The site on this bacterial cyclic nucleotide-binding domain-containing protein is a largely helical surface where exposed hydrophobic side chains lie among arginines and lysines. A binder has to cover the nonpolar surface without stranding those charges away from water. The structures and outcomes below come from a structural model, and are likely but unverified predictions.

Target sequence: MSELARIETVVFLQSVDVFSYCKAEEVLRIAAIAQERSVAAGEKIYSANEPAEAMFCVVRGSVKVEPGNGETKIVGPLATFGGVDILRSRLRTTSATAETDTLLLAIESDDLFDLLSNNIEIVKALFRHLIERFQHE

Starting nanobody: QVQLQESGGGLVQPGGSLRLSCAASGSTVSDHFVGWYRQAPGKQREPVAISPSDDKIFYAEPVKGRFTISRDNAQNKVYLQMNSLKPEDTAVYYCWLLDDEKESLSWGQGTQVTVSS

Here is the predicted structure of the unmutated complex.
Amino acid sequence: MSELARIETVVFLQSVDVFSYCKAEEVLRIAAIAQERSVAAGEKIYSANEPAEAMFCVVRGSVKVEPGNGETKIVGPLATFGGVDILRSRLRTTSATAETDTLLLAIESDDLFDLLSNNIEIVKALFRHLIERFQHE
Amino acid sequence: QVQLQESGGGLVQPGGSLRLSCAASGSTVSDHFVGWYRQAPGKQREPVAISPSDDKIFYAEPVKGRFTISRDNAQNKVYLQMNSLKPEDTAVYYCWLLDDEKESLSWGQGTQVTVSS
């Protein structure tokens, strides 16, 4: 059973930082391809060296992301993970495991690229966020 | 320390072509997001082409079909081939490299492109 109504999904996605520059109509299009996924504490979401098939937003709970060479990161509500491997067209470079019972919104790779290919303003918004987040000079 | 240096800008007639080059040091273009932004006089810097990977490329609508981004991983360079140039393409063009693992963004110094009749 879905825990989120369509409207709740849109409101949630408007608060996700990587979508912060998207307009409401663009968030509606993102919501249309997002699917709920419940994972139990300790359940692996993906492992390193697997094909990258989806990106995720955390609605509730927490996810541990274990990089090969970097620090372990804990991802909580309103944050995303797993999207870089999709954009880079590469195998997973990290493993992701639910720390607690966790509710995710999943966006499958093919759906994401169909959306981005038809919606350049979403691409601009995503990269505007990344540029501002990482801007040093 | 990542450094980016653009070259290839200049004055060109409408309908002409230019190829911009961006040489990277301190990081590799093959492993990172790369792209081109431009800034026209009195306007904010805007995206031209964004390349998350070798085979995933997004173009701004005004340049789609006319501009092509590419990478030369062996020489560690990014290119922007600009065809059918128009006066509204006049701007300073900046390459950029985003290292998502180090969470850092680098910009080049920019190269001026002027399209005038």

Numbering runs sequentially along each chain rather than by an antibody scheme. Every edit is to the nanobody, and each variant is built on and compared with the incumbent, the best design so far.

## Variant 1: Y59→W

Y59, in CDR2, only grazes target I120. The calculation disfavors the edit. Tryptophan makes no better contact, and nanobody P52 loses its packing on target F127, so the larger ring may disturb CDR2 for no return.

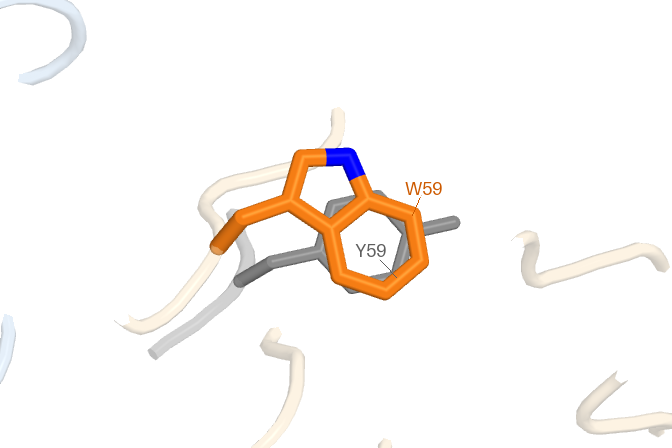
Y59→W, with no target residue near enough to draw; close-ups show old side chains in gray, new ones in orange and target residues in blue. Each close-up shows one of several predicted models, with close polar atoms joined by dashes; the text goes by what most predictions agree on, which may be fewer bonds.

## Variant 2: P52→S and Y59→R

P52, in CDR2, packs against target L87 and F127 and hydrogen-bonds through the backbone to target R88, while Y59 is peripheral. The pair is predicted to impair binding severely. No reliable complex emerges. Losing proline's rigid, nonpolar ring is a plausible cause, but the added charge could also contribute.

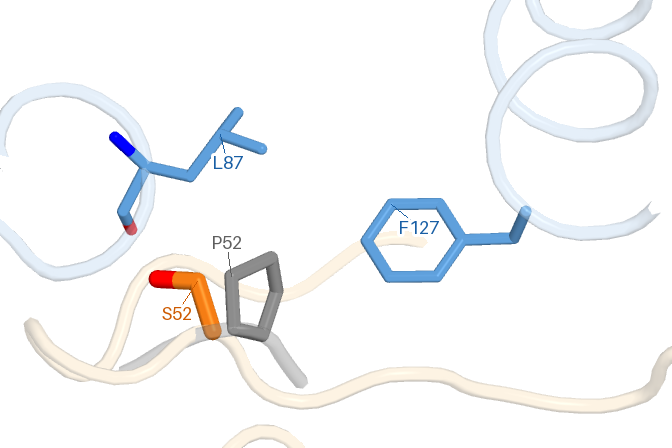
P52→S near target L87 and F127, with the variant laid onto the earlier design's pose.

## Variant 3: I50→V

I50, in CDR2, rests on target F127. Trimming it is expected to hurt greatly. The model no longer places the nanobody with confidence, suggesting that this contact needs isoleucine's extra carbon.

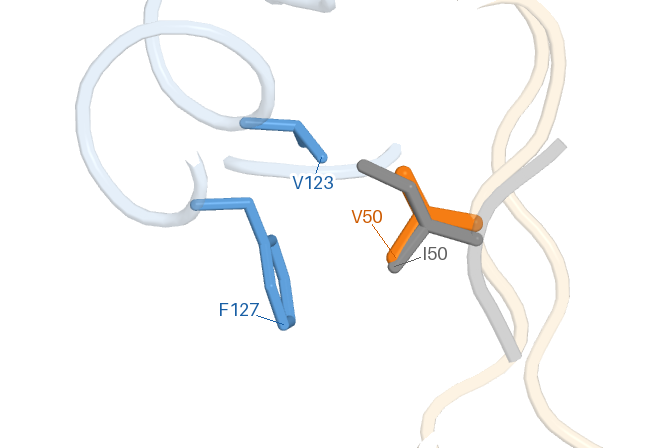
I50→V beside target V123 and F127.

## Variant 4: P52→L and L98→I

P52 lies against target L87 and F127, and L98, in CDR3, against target L130 and F134. This variant is strongly disfavored by the calculation. L52 adds contact with target F113 but loses the backbone hydrogen bond to target R88, and I98 retains only F134. Nearby, nanobody S53 and D55 release target R88 and S89, respectively. A shifted CDR2 could explain the result, although neither edit is isolated.

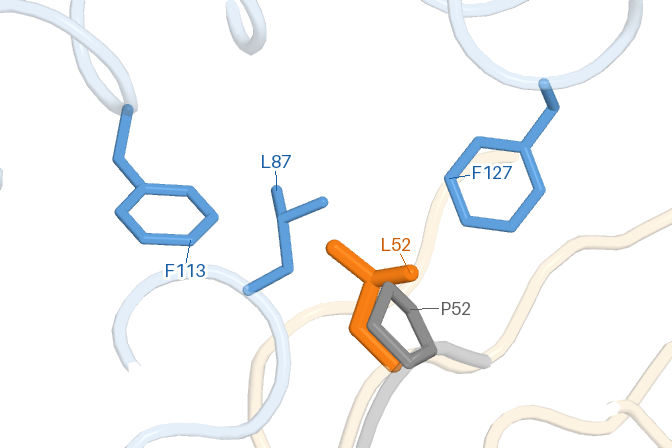
P52→L among target L87, F113 and F127.

## Variant 5: Y59→N and L98→T

Y59 skims target I120, whereas L98 packs on target L130 and F134. The prediction is for greatly impaired binding. No dependable pose is found. Small, polar threonine probably suits this hydrophobic patch poorly, though Y59→N may share the blame.

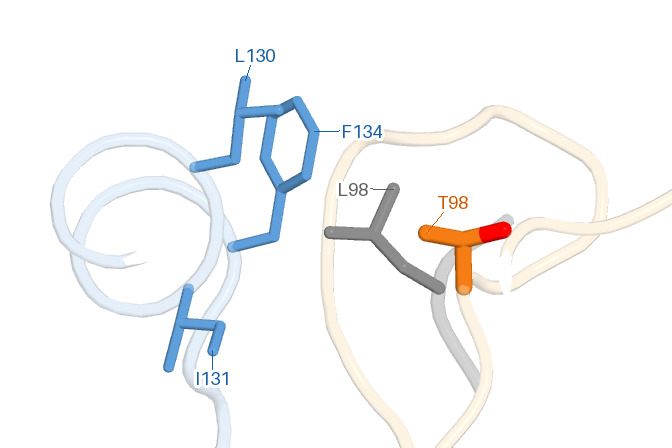
L98→T near target L130, I131 and F134, with the variant laid onto the earlier design's pose.

## Variant 6: F58→L and L98→M

F58, in CDR2, spans target F113, L116 and V123, and L98 meets target L130 and F134. Together the edits are expected to hurt. M98 keeps its partners, but L58 no longer reaches V123, and nanobody F33 and P52 come off target F127. New polar contacts, including a salt bridge from nanobody D100 to target R88, apparently cannot make up for the lost packing.

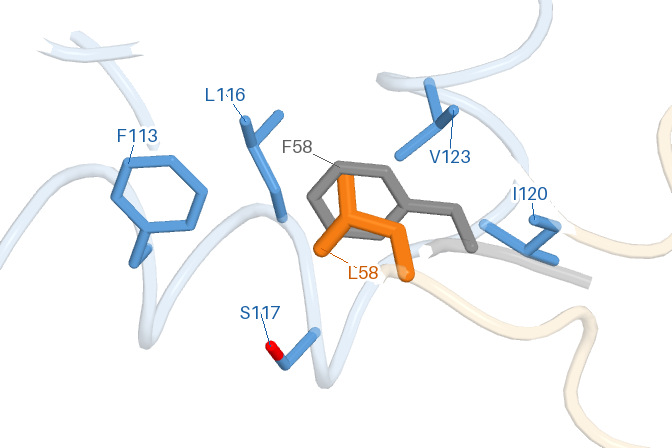
F58→L with target F113, L116, S117, I120 and V123.

## Variant 7: F33→I

F33, in CDR1, sits against target V84, L87, R88 and F127. The edit is predicted to impair binding sharply. The docking becomes uncertain. Isoleucine is hydrophobic too, so what is missing is probably the ring's breadth and flat shape.

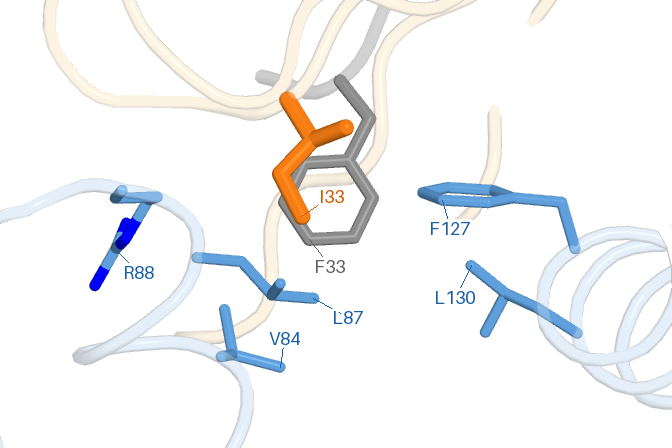
F33→I among target V84, L87, R88, F127 and L130.

## Variant 8: L105→M

L105, in CDR3, packs against target I131, F134 and Q135. The calculation favors methionine, and this variant becomes the incumbent. The partners are unchanged, so the contacts do not explain the gain.

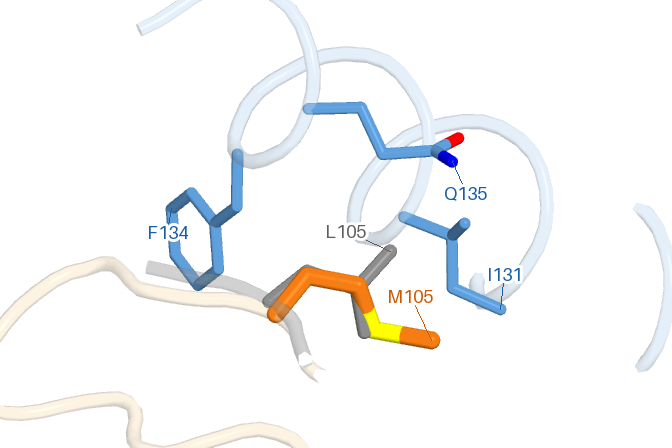
L105→M against target I131, F134 and Q135.

## Variant 9: K56→L and M105→V

In the incumbent, K56 of CDR2 hydrogen-bonds to target S89 and packs on target F113, while M105 covers target I131, F134 and Q135. The pair is predicted to improve binding, and both edits are carried forward. L56 packs on target L87 and F113, V105 keeps methionine's partners, and nanobody W107 gains a hydrogen bond to Q135. The nanobody gives up hydrogen bonds to S89 and the salt bridge from its D100 to target R90. Leucine may suit its nonpolar neighbors better than lysine, but the credit cannot be divided.

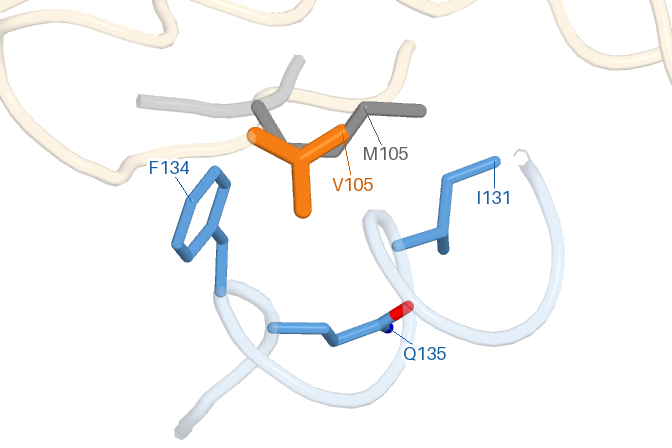
M105→V against target I131, F134 and Q135.

## Variant 10: F33→V and F58→M

F33 touches target V84, L87, R88 and F127, and F58 now touches target L116 and V123. Replacing both is expected to hurt badly. The model settles on no trustworthy arrangement. Given F33→I, losing the ring at 33 could be sufficient, leaving methionine's effect unknown.

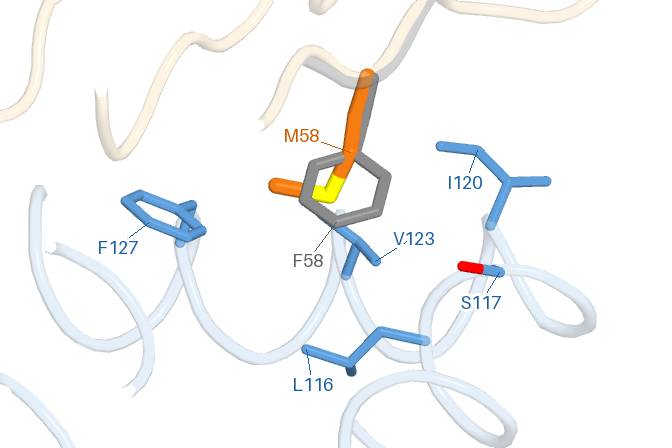
F58→M near target L116, S117, I120, V123 and F127, with the variant laid onto the earlier design's pose.

## Variant 11: F58→H and D100→V

F58 packs on target L116 and V123, and D100, in CDR3, on target V84. The calculation strongly disfavors the combination. No convincing pose results. Histidine keeps a ring but brings polar nitrogens to a greasy patch, a possible cause that this pair alone cannot establish.

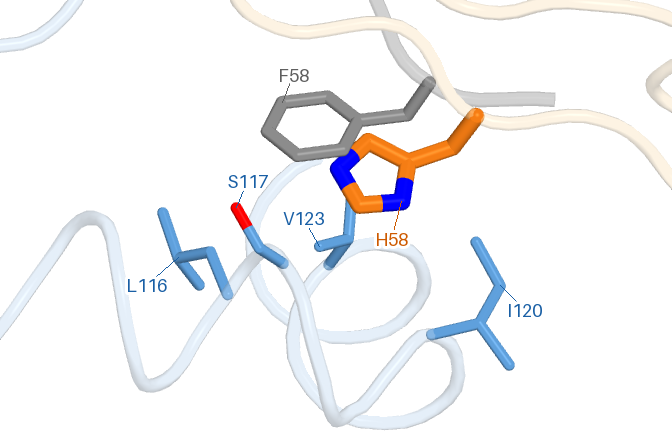
F58→H with target L116, S117, I120 and V123.

## Variant 12: D100→V

Here only D100, which leans on target V84, changes. Predicted binding is about the same, and the incumbent stays. Valine keeps the V84 contact, while nanobody E101 gains a salt bridge to target R88 and backbone hydrogen bonds to that arginine are lost. The neutral result points to F58→H as the main liability in the previous variant.

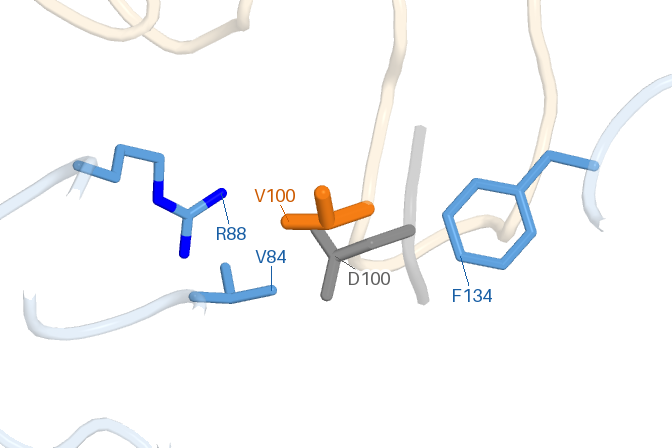
D100→V near target V84, R88 and F134.

## Variant 13: F33→T and W96→V

F33 and CDR3's W96 both touch target F127, and W96 also packs on target I131. A large impairment of binding is predicted. The complex cannot be modelled confidently, probably because small side chains leave F127 poorly covered. The cost of W96→V alone is unknown.

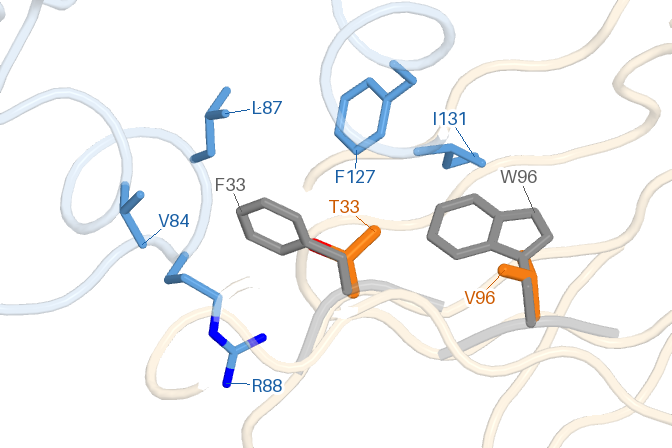
F33→T and W96→V near target V84, L87, R88, F127 and I131, with the variant laid onto the earlier design's pose.

## Variant 14: L56→M and D100→N

L56 contacts target L87 and F113, and D100 contacts target V84. The edits are expected to make little difference, and neither is kept. Both new side chains preserve those contacts, suggesting that 56 accepts another nonpolar residue and that 100 needs no charge.

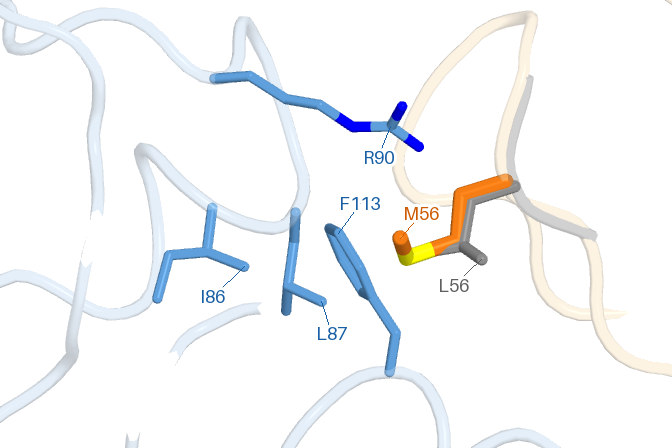
L56→M near target I86, L87, R90 and F113.

## Variant 15: D99→Q and S104→R

D99 and S104, both in CDR3, only brush target F134. The pair is heavily disfavored by the calculation. No credible pose remains, which such marginal contacts do not explain. The loop's shape may change, or its more positive charge may suit this basic site poorly.

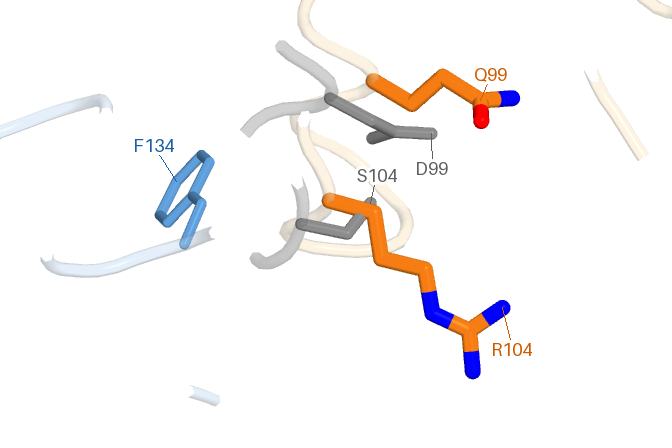
S104→R and D99→Q near target F134.

## Variant 16: D31→E and L98→I

D31, in CDR1, makes only glancing contact with target R88, while L98 packs on target L130, I131 and F134. These edits are expected to help, and both pass into the new incumbent. E31 stays peripheral, I98 keeps I131 and F134 but leaves L130, and nanobody V105 comes off I131. The contacts offer no clear reason for the gain. Isoleucine's acceptability here does suggest that P52→L was the main problem in variant 4.

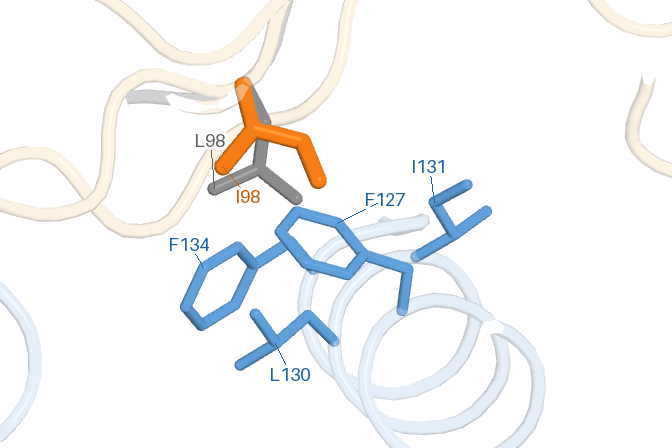
L98→I among target F127, L130, I131 and F134.

## Variant 17: E103→D

E103, in CDR3, forms salt bridges with target K73 and R133 and packs on target F134. The edit is predicted to impair binding. D103 keeps the packing but loses the salt bridges, probably because its shorter side chain cannot carry the same charge far enough.

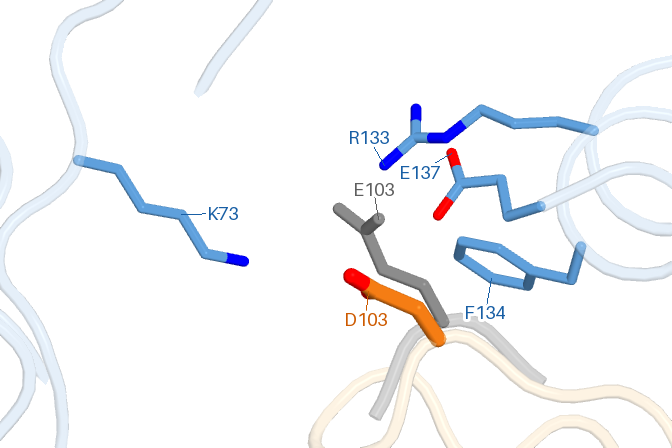
E103→D with target K73, R133, F134 and E137.

## Variant 18: P52→F and S53→Q

P52 packs on target L87 and F127 and hydrogen-bonds through the backbone to target R88, against which S53 rests. The calculation disfavors this pair by a wide margin. F52 retains only L87, Q53 hydrogen-bonds to the L87 backbone, and nanobody F33 loses target V84 and F127. The bulkier pair probably pushes CDR1 and CDR2 out of their close fit.

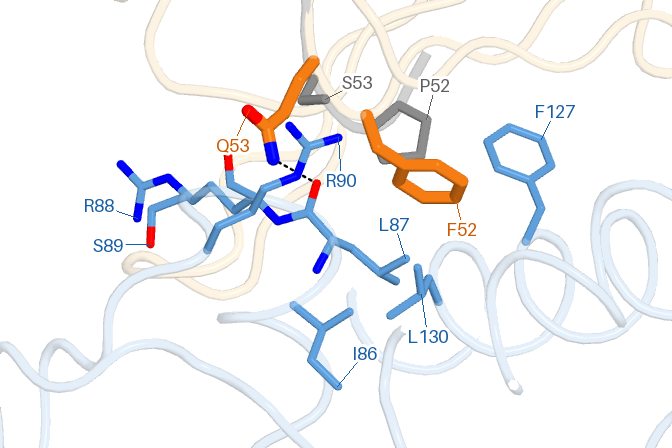
S53→Q and P52→F with target I86, L87, R88, S89, R90, F127 and L130.

## The resulting design

The best design overall is variant 16, which differs from the start by D31→E, K56→L, L98→I and L105→V. It is predicted to bind far better than the starting nanobody, and its interface is modelled with confidence.

Final sequence: QVQLQESGGGLVQPGGSLRLSCAASGSTVSEHFVGWYRQAPGKQREPVAISPSDDLIFYAEPVKGRFTISRDNAQNKVYLQMNSLKPEDTAVYYCWLIDDEKESVSWGQGTQVTVSS

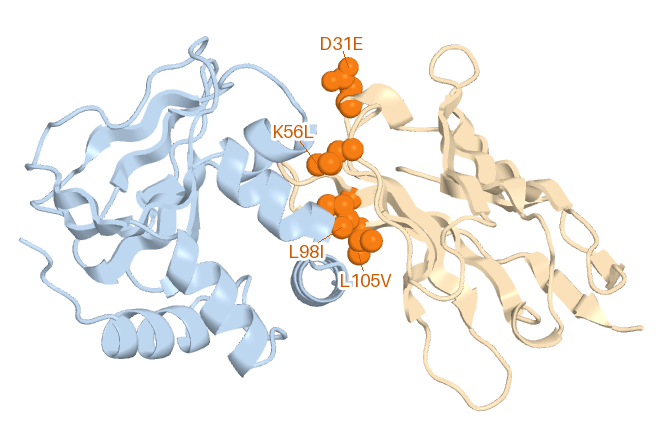
The whole final complex, with the target in pale blue, the binder in pale orange and side chains that differ from the start as orange spheres.

## What the predictions favor

The predictions favor close nonpolar packing around target L87 and F127, supplied by a broad ring at nanobody 33, full-length isoleucine at 50 and compact proline at 52, alongside W96. The adjoining patch of target F113, L116 and V123 is best served by F58, with leucine or methionine at 56. Around target I131, F134 and Q135, the favored design uses the aliphatic I98 and V105, supported by framework Y37 and W107.

Among polar contacts, the calculation prefers glutamate at nanobody 103, long enough to reach target K73 and R133, and the favored design keeps backbone hydrogen bonds from S30 and P52 to target R88. Position 100 tolerates uncharged residues.

The changes to avoid are shrinking nanobody 33, 50 or 103, enlarging Y59 and, on evidence from paired edits, replacing P52 or F58, putting a polar residue at 98, or combining D99→Q with S104→R.